# Redesigning a minibinder against ribose-5-phosphate isomerase

The target is ribose-5-phosphate isomerase from Liquorilactobacillus. All structures and binding effects here come from computation, and none should be taken as an experimental finding.

Target sequence: MRIITAITERALEFIKPGMTISLGGGSNVHDLAVALATKPQLKLTLCTPSELTYQACLKLGLKMTTLTQIKDLDLAFDGCDSLDYQLRALKSNGGIHTLEKICAQKAQAYIILTKSERLTPQLNPAIPLTLEVISPAVSTVSSLLSAPGIQIQQRLASTVASFARTPSGNCLLDCYAQNWHEITTFAHKAASLNGVIGTSFFEDYVTNVLALEADNSVKEIRKDEFK

Starting binder: SEYDENLDEMNVEELLFIVVVLIFQALDEGVPESDLDEAYELRDKGRDMMADEGDPKEIKAIFIKAIKVLQKKIKEQRAKN

In silico complex, binder last:
């Protein structure tokens, strides 16, 4: 059908009646939400880690369940800012990676919908490793992670004269590196520091990728295919 | 709109998709959300009937009505812009 995108058609193949599904962020997940709004007979239970997705789904007429009321997830769909060939992802720009990880952890499959350009041999160094940090720990975490070639910035709010706050009221530190060859070591160090709630590095979460190619074809990549 | 000439040939899901798209278009163009109450009621009624395996002919009529309501609101808003 011309009104449903190719990547949405492939995502719908995972969905069965009665499933409990988390819908993350990004335009591909929004398109999936639109398609699901036209299929009320599926009787899905929907939740989201994103207030923006929550409000968009309400405007679509979808009933949303709060994440705290969900025991089990069948599927979680999301986008990413960068994805490598080991299916490790950075999900930094939205600032909600902790809630996204909770959804991914509960799901039997965590399915990334992305343009193929974001799938590269190594994670894109233009994308920061983002940390959710309690406000009392910001200066200490910044100091302990400072190193040559690492630039750390506390994220600013977009429309008010303040630093950004997560839905839980915490701060965001954006860590930039020349490359992400050592991301696992750096992310584990960051996660070990008192006051760090979570990082935007999704090391062992992604199970499936739907990658939209330039010719509008969709390639599915499963974790096993990168062995 | 690009949908007008094919409405009678569309199934309930295709018509509902158009209703949903037109609601977003109306909001995007500046139609006040309070002016969309009738469209929301029609959308929700048709969606409930779909979930309850209601008569497709009745559901299609509801969504076609919603589409016409939305098209009128968009046209009125464009005249103000």

The binder has 81 residues and meets the target with its first two helices. On helix 1, L16, F17, V20 and F24 lie against the target's V34, T38, K59 and L60. Binder E13 pairs with target K39 and hydrogen-bonds to Q41, while binder E14 rests on target M1.

On helix 2, E33 forms a salt bridge with target K59, and R43 hydrogen-bonds to that lysine's backbone. Binder R47 bonds to the backbone of target A37 and G61, and joins binder M50 and A51 around target P40.

Each mutant is compared with its parent, the best design up to that point. Substitutions are always in the binder.

## 1. R43->E

For R43->E, the prediction is a large loss of affinity. The parent's arginine hydrogen-bonds to the backbone of target K59, whereas the mutant has no reliable docked position. Glutamate is shorter and cannot donate a hydrogen bond to a backbone carbonyl, which may explain the loss. R43 stays.

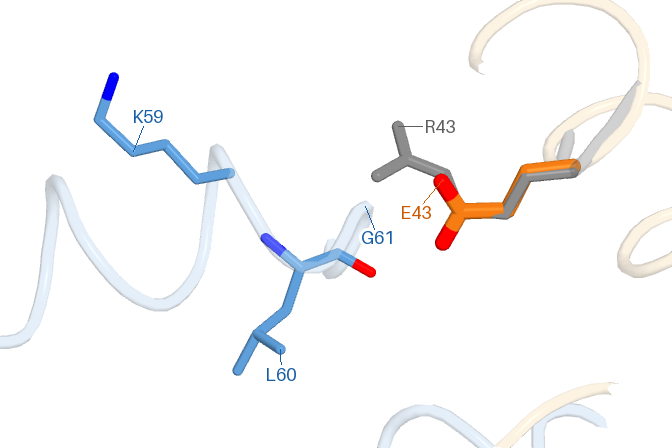
R43->E overlaid on the parent's pose near target K59, L60 and G61, with the old side chain gray, the new one orange and target residues blue. Throughout, dashed lines are the polar contacts of just the one model drawn; the text goes by what most predictions agree on, which may be fewer bonds.

## 2. R43->F

Carrying R43->F, the binder is probably far weaker than the parent. Again it finds no convincing pose. Phenylalanine offers bulk without a negative charge, but no donor for the backbone of target K59, so the arginine's polar tip seems to matter. The parent is kept.

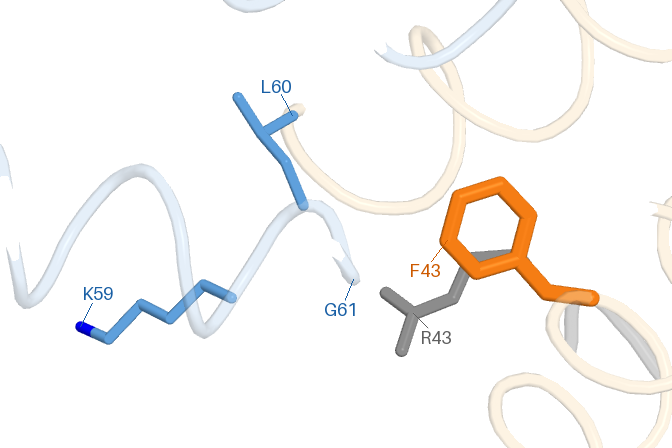
R43->F beside target K59, L60 and G61.

## 3. R47->Q and E53->N

The predicted effect of R47->Q with E53->N, judged against the parent, is an improvement. Glutamine keeps the backbone bond to target A37 and the packing on P40, but bonds to the backbone of L60 in place of G61, which it now lies against. Position 53 makes no lasting contact either way.

Nearby, binder R43 gains packing on target L60, binder D48 pairs with target K63, and the backbone of binder A51 bonds to target K43. The shorter amide may let helix 2 settle more snugly, though the substitutions are not tested separately. Both go forward in the new parent.

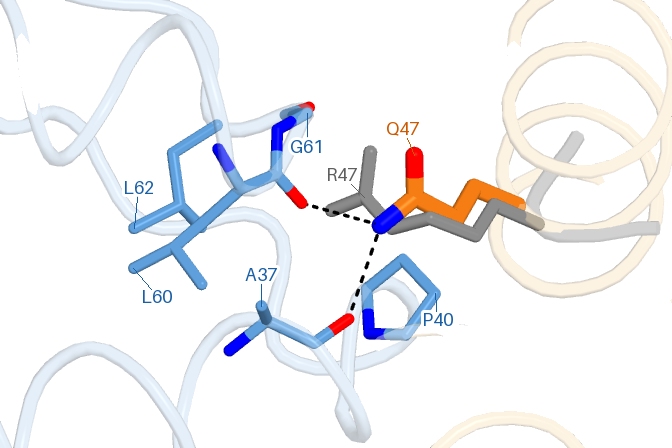
R47->Q among target A37, P40, L60, G61 and L62.

## 4. E14->I and M50->L

With E14->I and M50->L, the model predicts lower affinity. Position 14 loses its contact with target M1, and binder E13 loses its hydrogen bond to target Q41. Leucine packs on target P40, as methionine does. The visible losses are on helix 1, but either substitution could be responsible, and neither is kept.

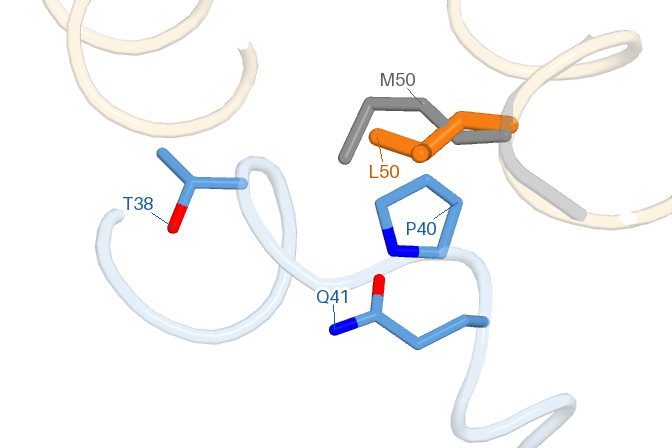
M50->L near target T38, P40 and Q41.

## 5. Q25->K

A binder carrying Q25->K probably binds about as well as the parent. Neither side chain holds a contact with the target, so the added charge apparently has nothing to act on. Q25 stays.

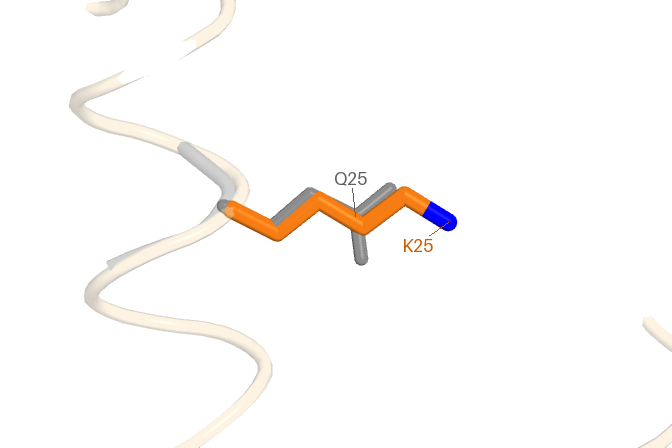
Q25->K, with no target residue close enough to draw.

## 6. E13->R, L16->V, D44->E and A51->S

The computed effect of E13->R, L16->V, D44->E and A51->S is a large reduction in binding. No dependable pose remains. Arginine would put a positive charge by target K39, where glutamate forms a salt bridge, and valine has less reach toward target T38. Serine adds polarity against target P40, while position 44 only grazes target G61 in the parent. The blame cannot be divided, and all are dropped.

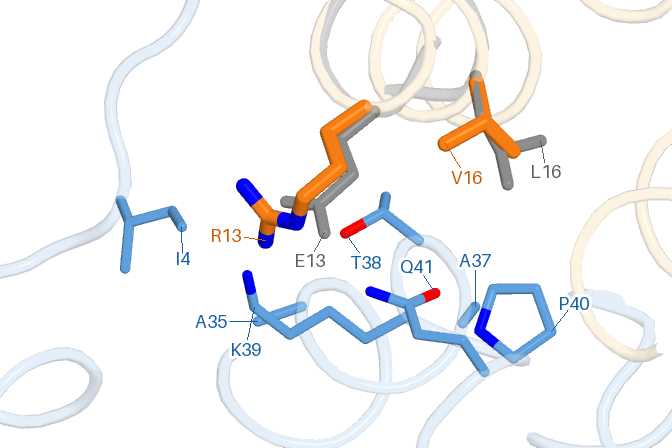
E13->R and L16->V overlaid on the parent's pose, near target A35, T38, K39 and Q41.

## 7. E13->V, E14->S, V21->Y and E33->D

For E13->V, E14->S, V21->Y and E33->D together, predicted affinity falls steeply. Valine at 13 gives up the bonds to target K39 and Q41 and only brushes T38. Serine loses target M1, and tyrosine loses the slight contact that V21 has with target R2. Aspartate preserves the salt bridge to target K59, so helix 1 is the likelier source of trouble. The parent stands.

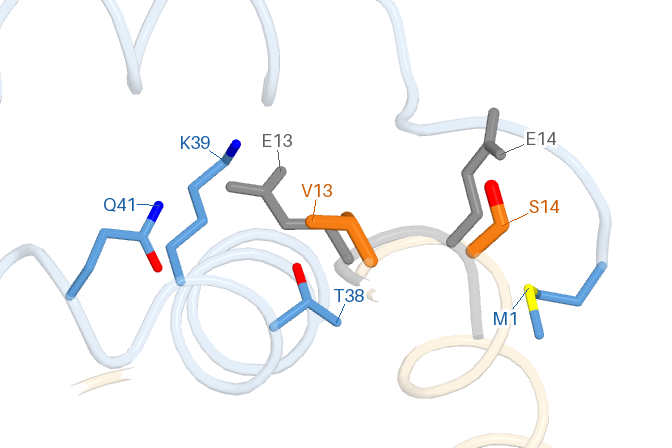
E13->V and E14->S near target M1, T38, K39 and Q41.

## 8. N6->G, F17->L, K72->A and K80->A

Carrying N6->G, F17->L, K72->A and K80->A, the binder is expected to match the parent. Phenylalanine at 17 touches target R2, V34 and T38. Leucine keeps only T38, but binder V20 gains packing on target L60, perhaps in compensation. The other substitutions make no steady target contact. The aromatic ring looks dispensable, but this mutant is not carried forward.

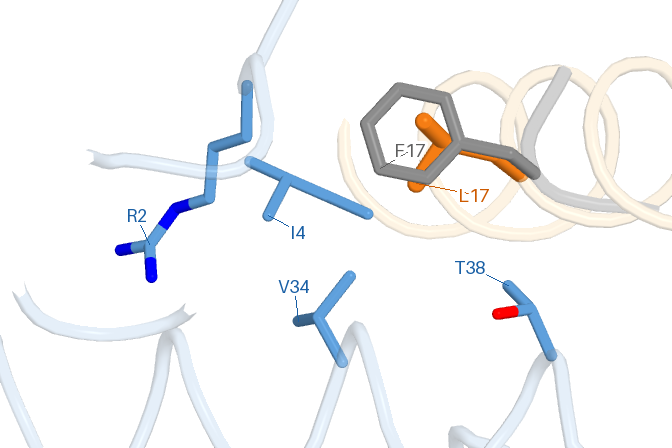
F17->L near target R2, I4, V34 and T38.

## 9. R43->G

Against the parent, the modelled effect of R43->G is much weaker binding. The arginine now packs on target L60 and G61 as well as bonding to the backbone of K59. Glycine offers none of this, may loosen the helix, and leaves the docking uncertain. With glutamate and phenylalanine also faring badly, the site appears to need a long hydrogen-bond donor. R43 is retained.

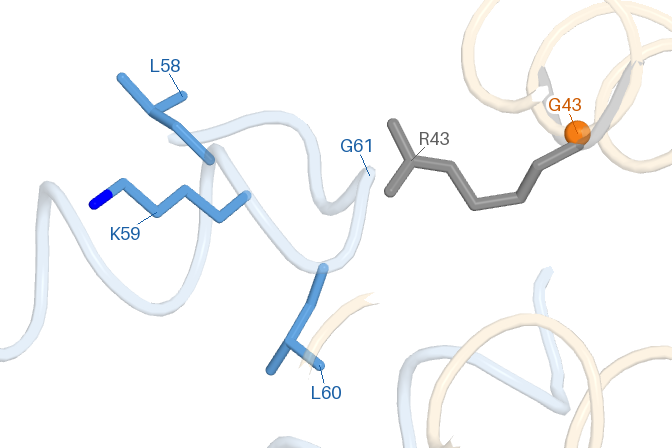
R43->G beside target L58, K59, L60 and G61.

## 10. E33->Q

For E33->Q, the prediction is a loss of affinity. The salt bridge to target K59 dwindles to a glancing contact. Glutamine is almost the same shape as glutamate, so the missing charge is the likely cause. E33 stays.

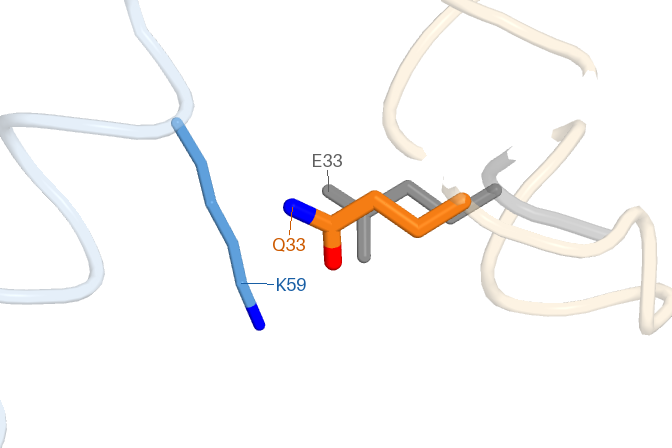
E33->Q beside target K59.

## 11. L16->K and F17->D

With L16->K and F17->D, the binder is probably far weaker than the parent. Both original residues pack on target T38, and F17 also covers V34 and R2. The mutant cannot be placed with confidence, presumably because burying charges on this largely nonpolar patch is costly. Both substitutions are discarded.

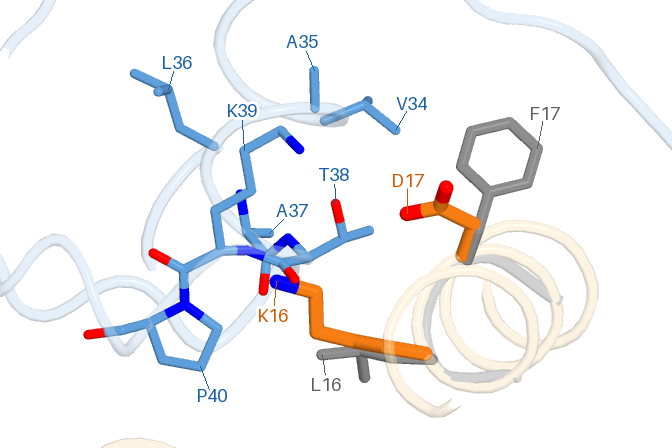
L16->K and F17->D overlaid on the parent's pose, near target V34, A37, T38 and K39.

## 12. M10->K, F17->L, V21->I and D44->S

The predicted effect of M10->K, F17->L, V21->I and D44->S is stronger binding. Leucine at 17 again keeps only target T38, while the longer isoleucine at 21 packs on target R2, which valine merely brushes. Lysine at 10 just reaches target M1, and serine at 44 gives up a marginal contact with target G61.

Elsewhere, binder Y3 and I18 settle on target M1, and binder F24 reaches target H30. Broader packing around the target's N-terminus may explain the gain, though no single substitution can be credited. This mutant becomes the parent.

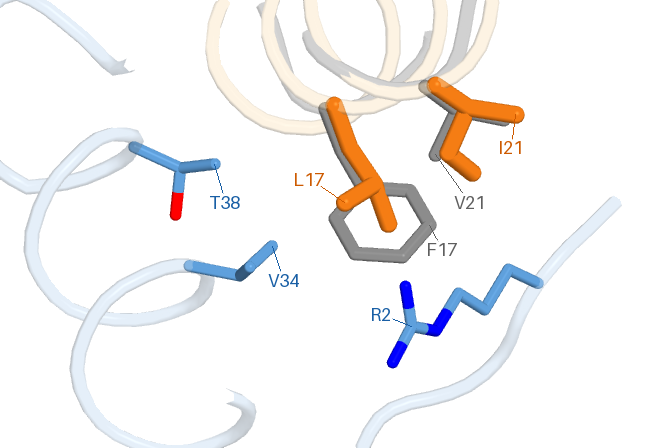
F17->L and V21->I near target R2, V34 and T38.

## 13. Y3->D, E13->L, R43->I and A51->Q

For Y3->D, E13->L, R43->I and A51->Q, the model predicts a large drop in affinity. It settles on no trustworthy pose. The substitutions remove the tyrosine on target M1, the carboxylate at K39 and Q41, and the arginine bonding to the backbone of K59 and L60. Glutamine may also crowd target P40. Losing R43 could be enough, given the earlier mutants, but the others may contribute. None is kept.

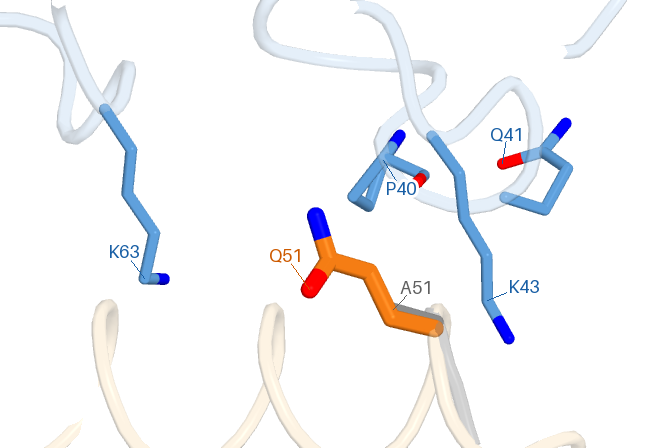
A51->Q overlaid on the parent's pose, near target P40, Q41, K43 and K63.

## 14. V20->L

Carrying V20->L, the binder is probably stronger than the parent. Valine only skims target V34 and L60, whereas leucine packs on both and on A37, apparently filling spare room in a hydrophobic hollow.

The neighbors adjust. Binder F24 leaves target V34 and, with binder L27, packs on target K59. Binder R43 loses its bond to the backbone of target L60, and binder Q47 its packing on target G61. The better fit seems to outweigh these losses, and L20 goes forward.

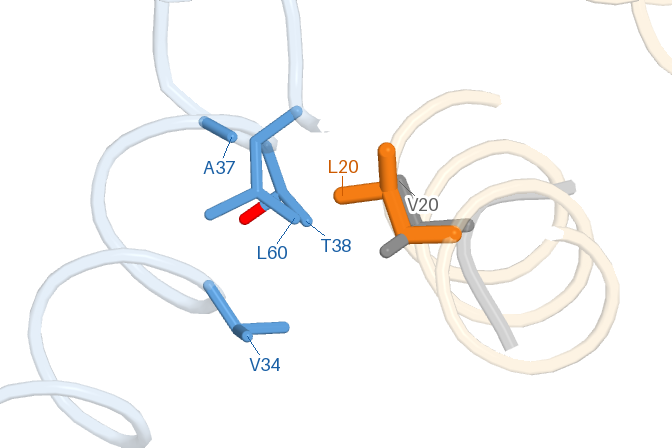
V20->L among target V34, A37, T38 and L60.

## 15. E33->D

The computed effect of E33->D, judged against the parent, is neutral. In this parent the glutamate is only in loose contact with target K59, and so is aspartate. The charge is preserved, and length seems to matter little. E33 remains.

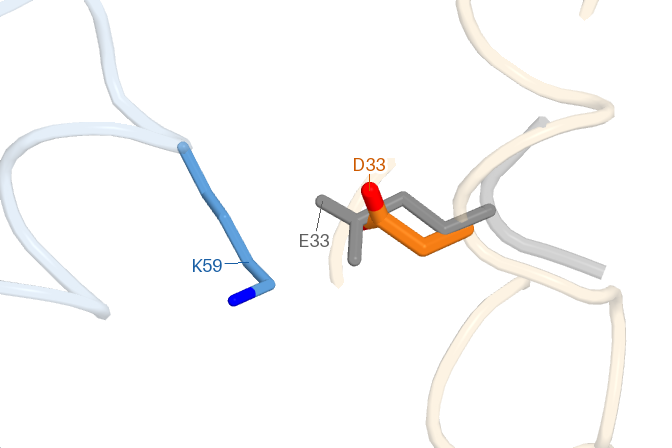
E33->D beside target K59.

## 16. S1->D

For S1->D, the prediction is essentially unchanged affinity. Neither residue at the binder's N-terminus engages the target, and the parent is kept.

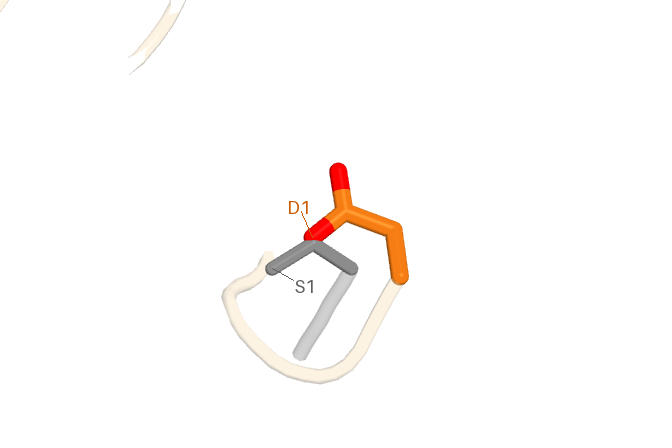
S1->D, with no target residue near enough to show.

## The resulting design

The best design is mutant 14, which carries M10->K, F17->L, V20->L, V21->I, D44->S, R47->Q and E53->N. It is predicted to bind far better than the starting design, and its interface is modelled with confidence.

Final sequence: SEYDENLDEKNVEELLLIVLILIFQALDEGVPESDLDEAYELRSKGQDMMADNGDPKEIKAIFIKAIKVLQKKIKEQRAKN

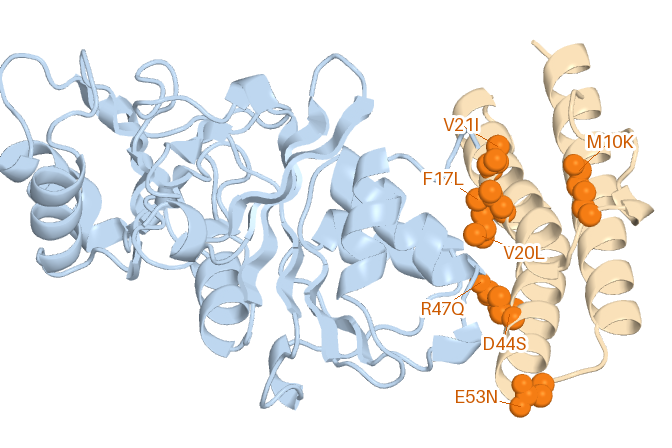
The final complex, with the target pale blue, the binder pale orange and side chains that differ from the start as orange spheres.

## What this target wants

On helix 1, the predictions favor a continuous hydrophobic face. Binder L16 and L17 cover target T38, L17 and I21 meet target I3, and F24 and L27 lie along target K59, with F24 also reaching H30, A56 and L60. At position 20, leucine suits the hollow between target V34, A37 and L60 better than valine.

On helix 2, they favor hydrogen-bond donors for the target's exposed backbone: arginine at 43 for K59 and, on less direct evidence, glutamine at 47 for A37 and L60. Nonpolar M50 and A51 cover target P40.

Around the edge, they favor acidic side chains facing the target's lysines: E13 at K39, D48 at K63, and glutamate or aspartate at 33 near K59, although that last contact is slight in the final design.

The predictions argue against replacing R43, putting charges at 16 and 17 together, or neutralizing position 33. Every mutant lacking E13 also fares badly, though always with other substitutions present. The changes tried at positions 1 and 25, away from the target, make little predicted difference.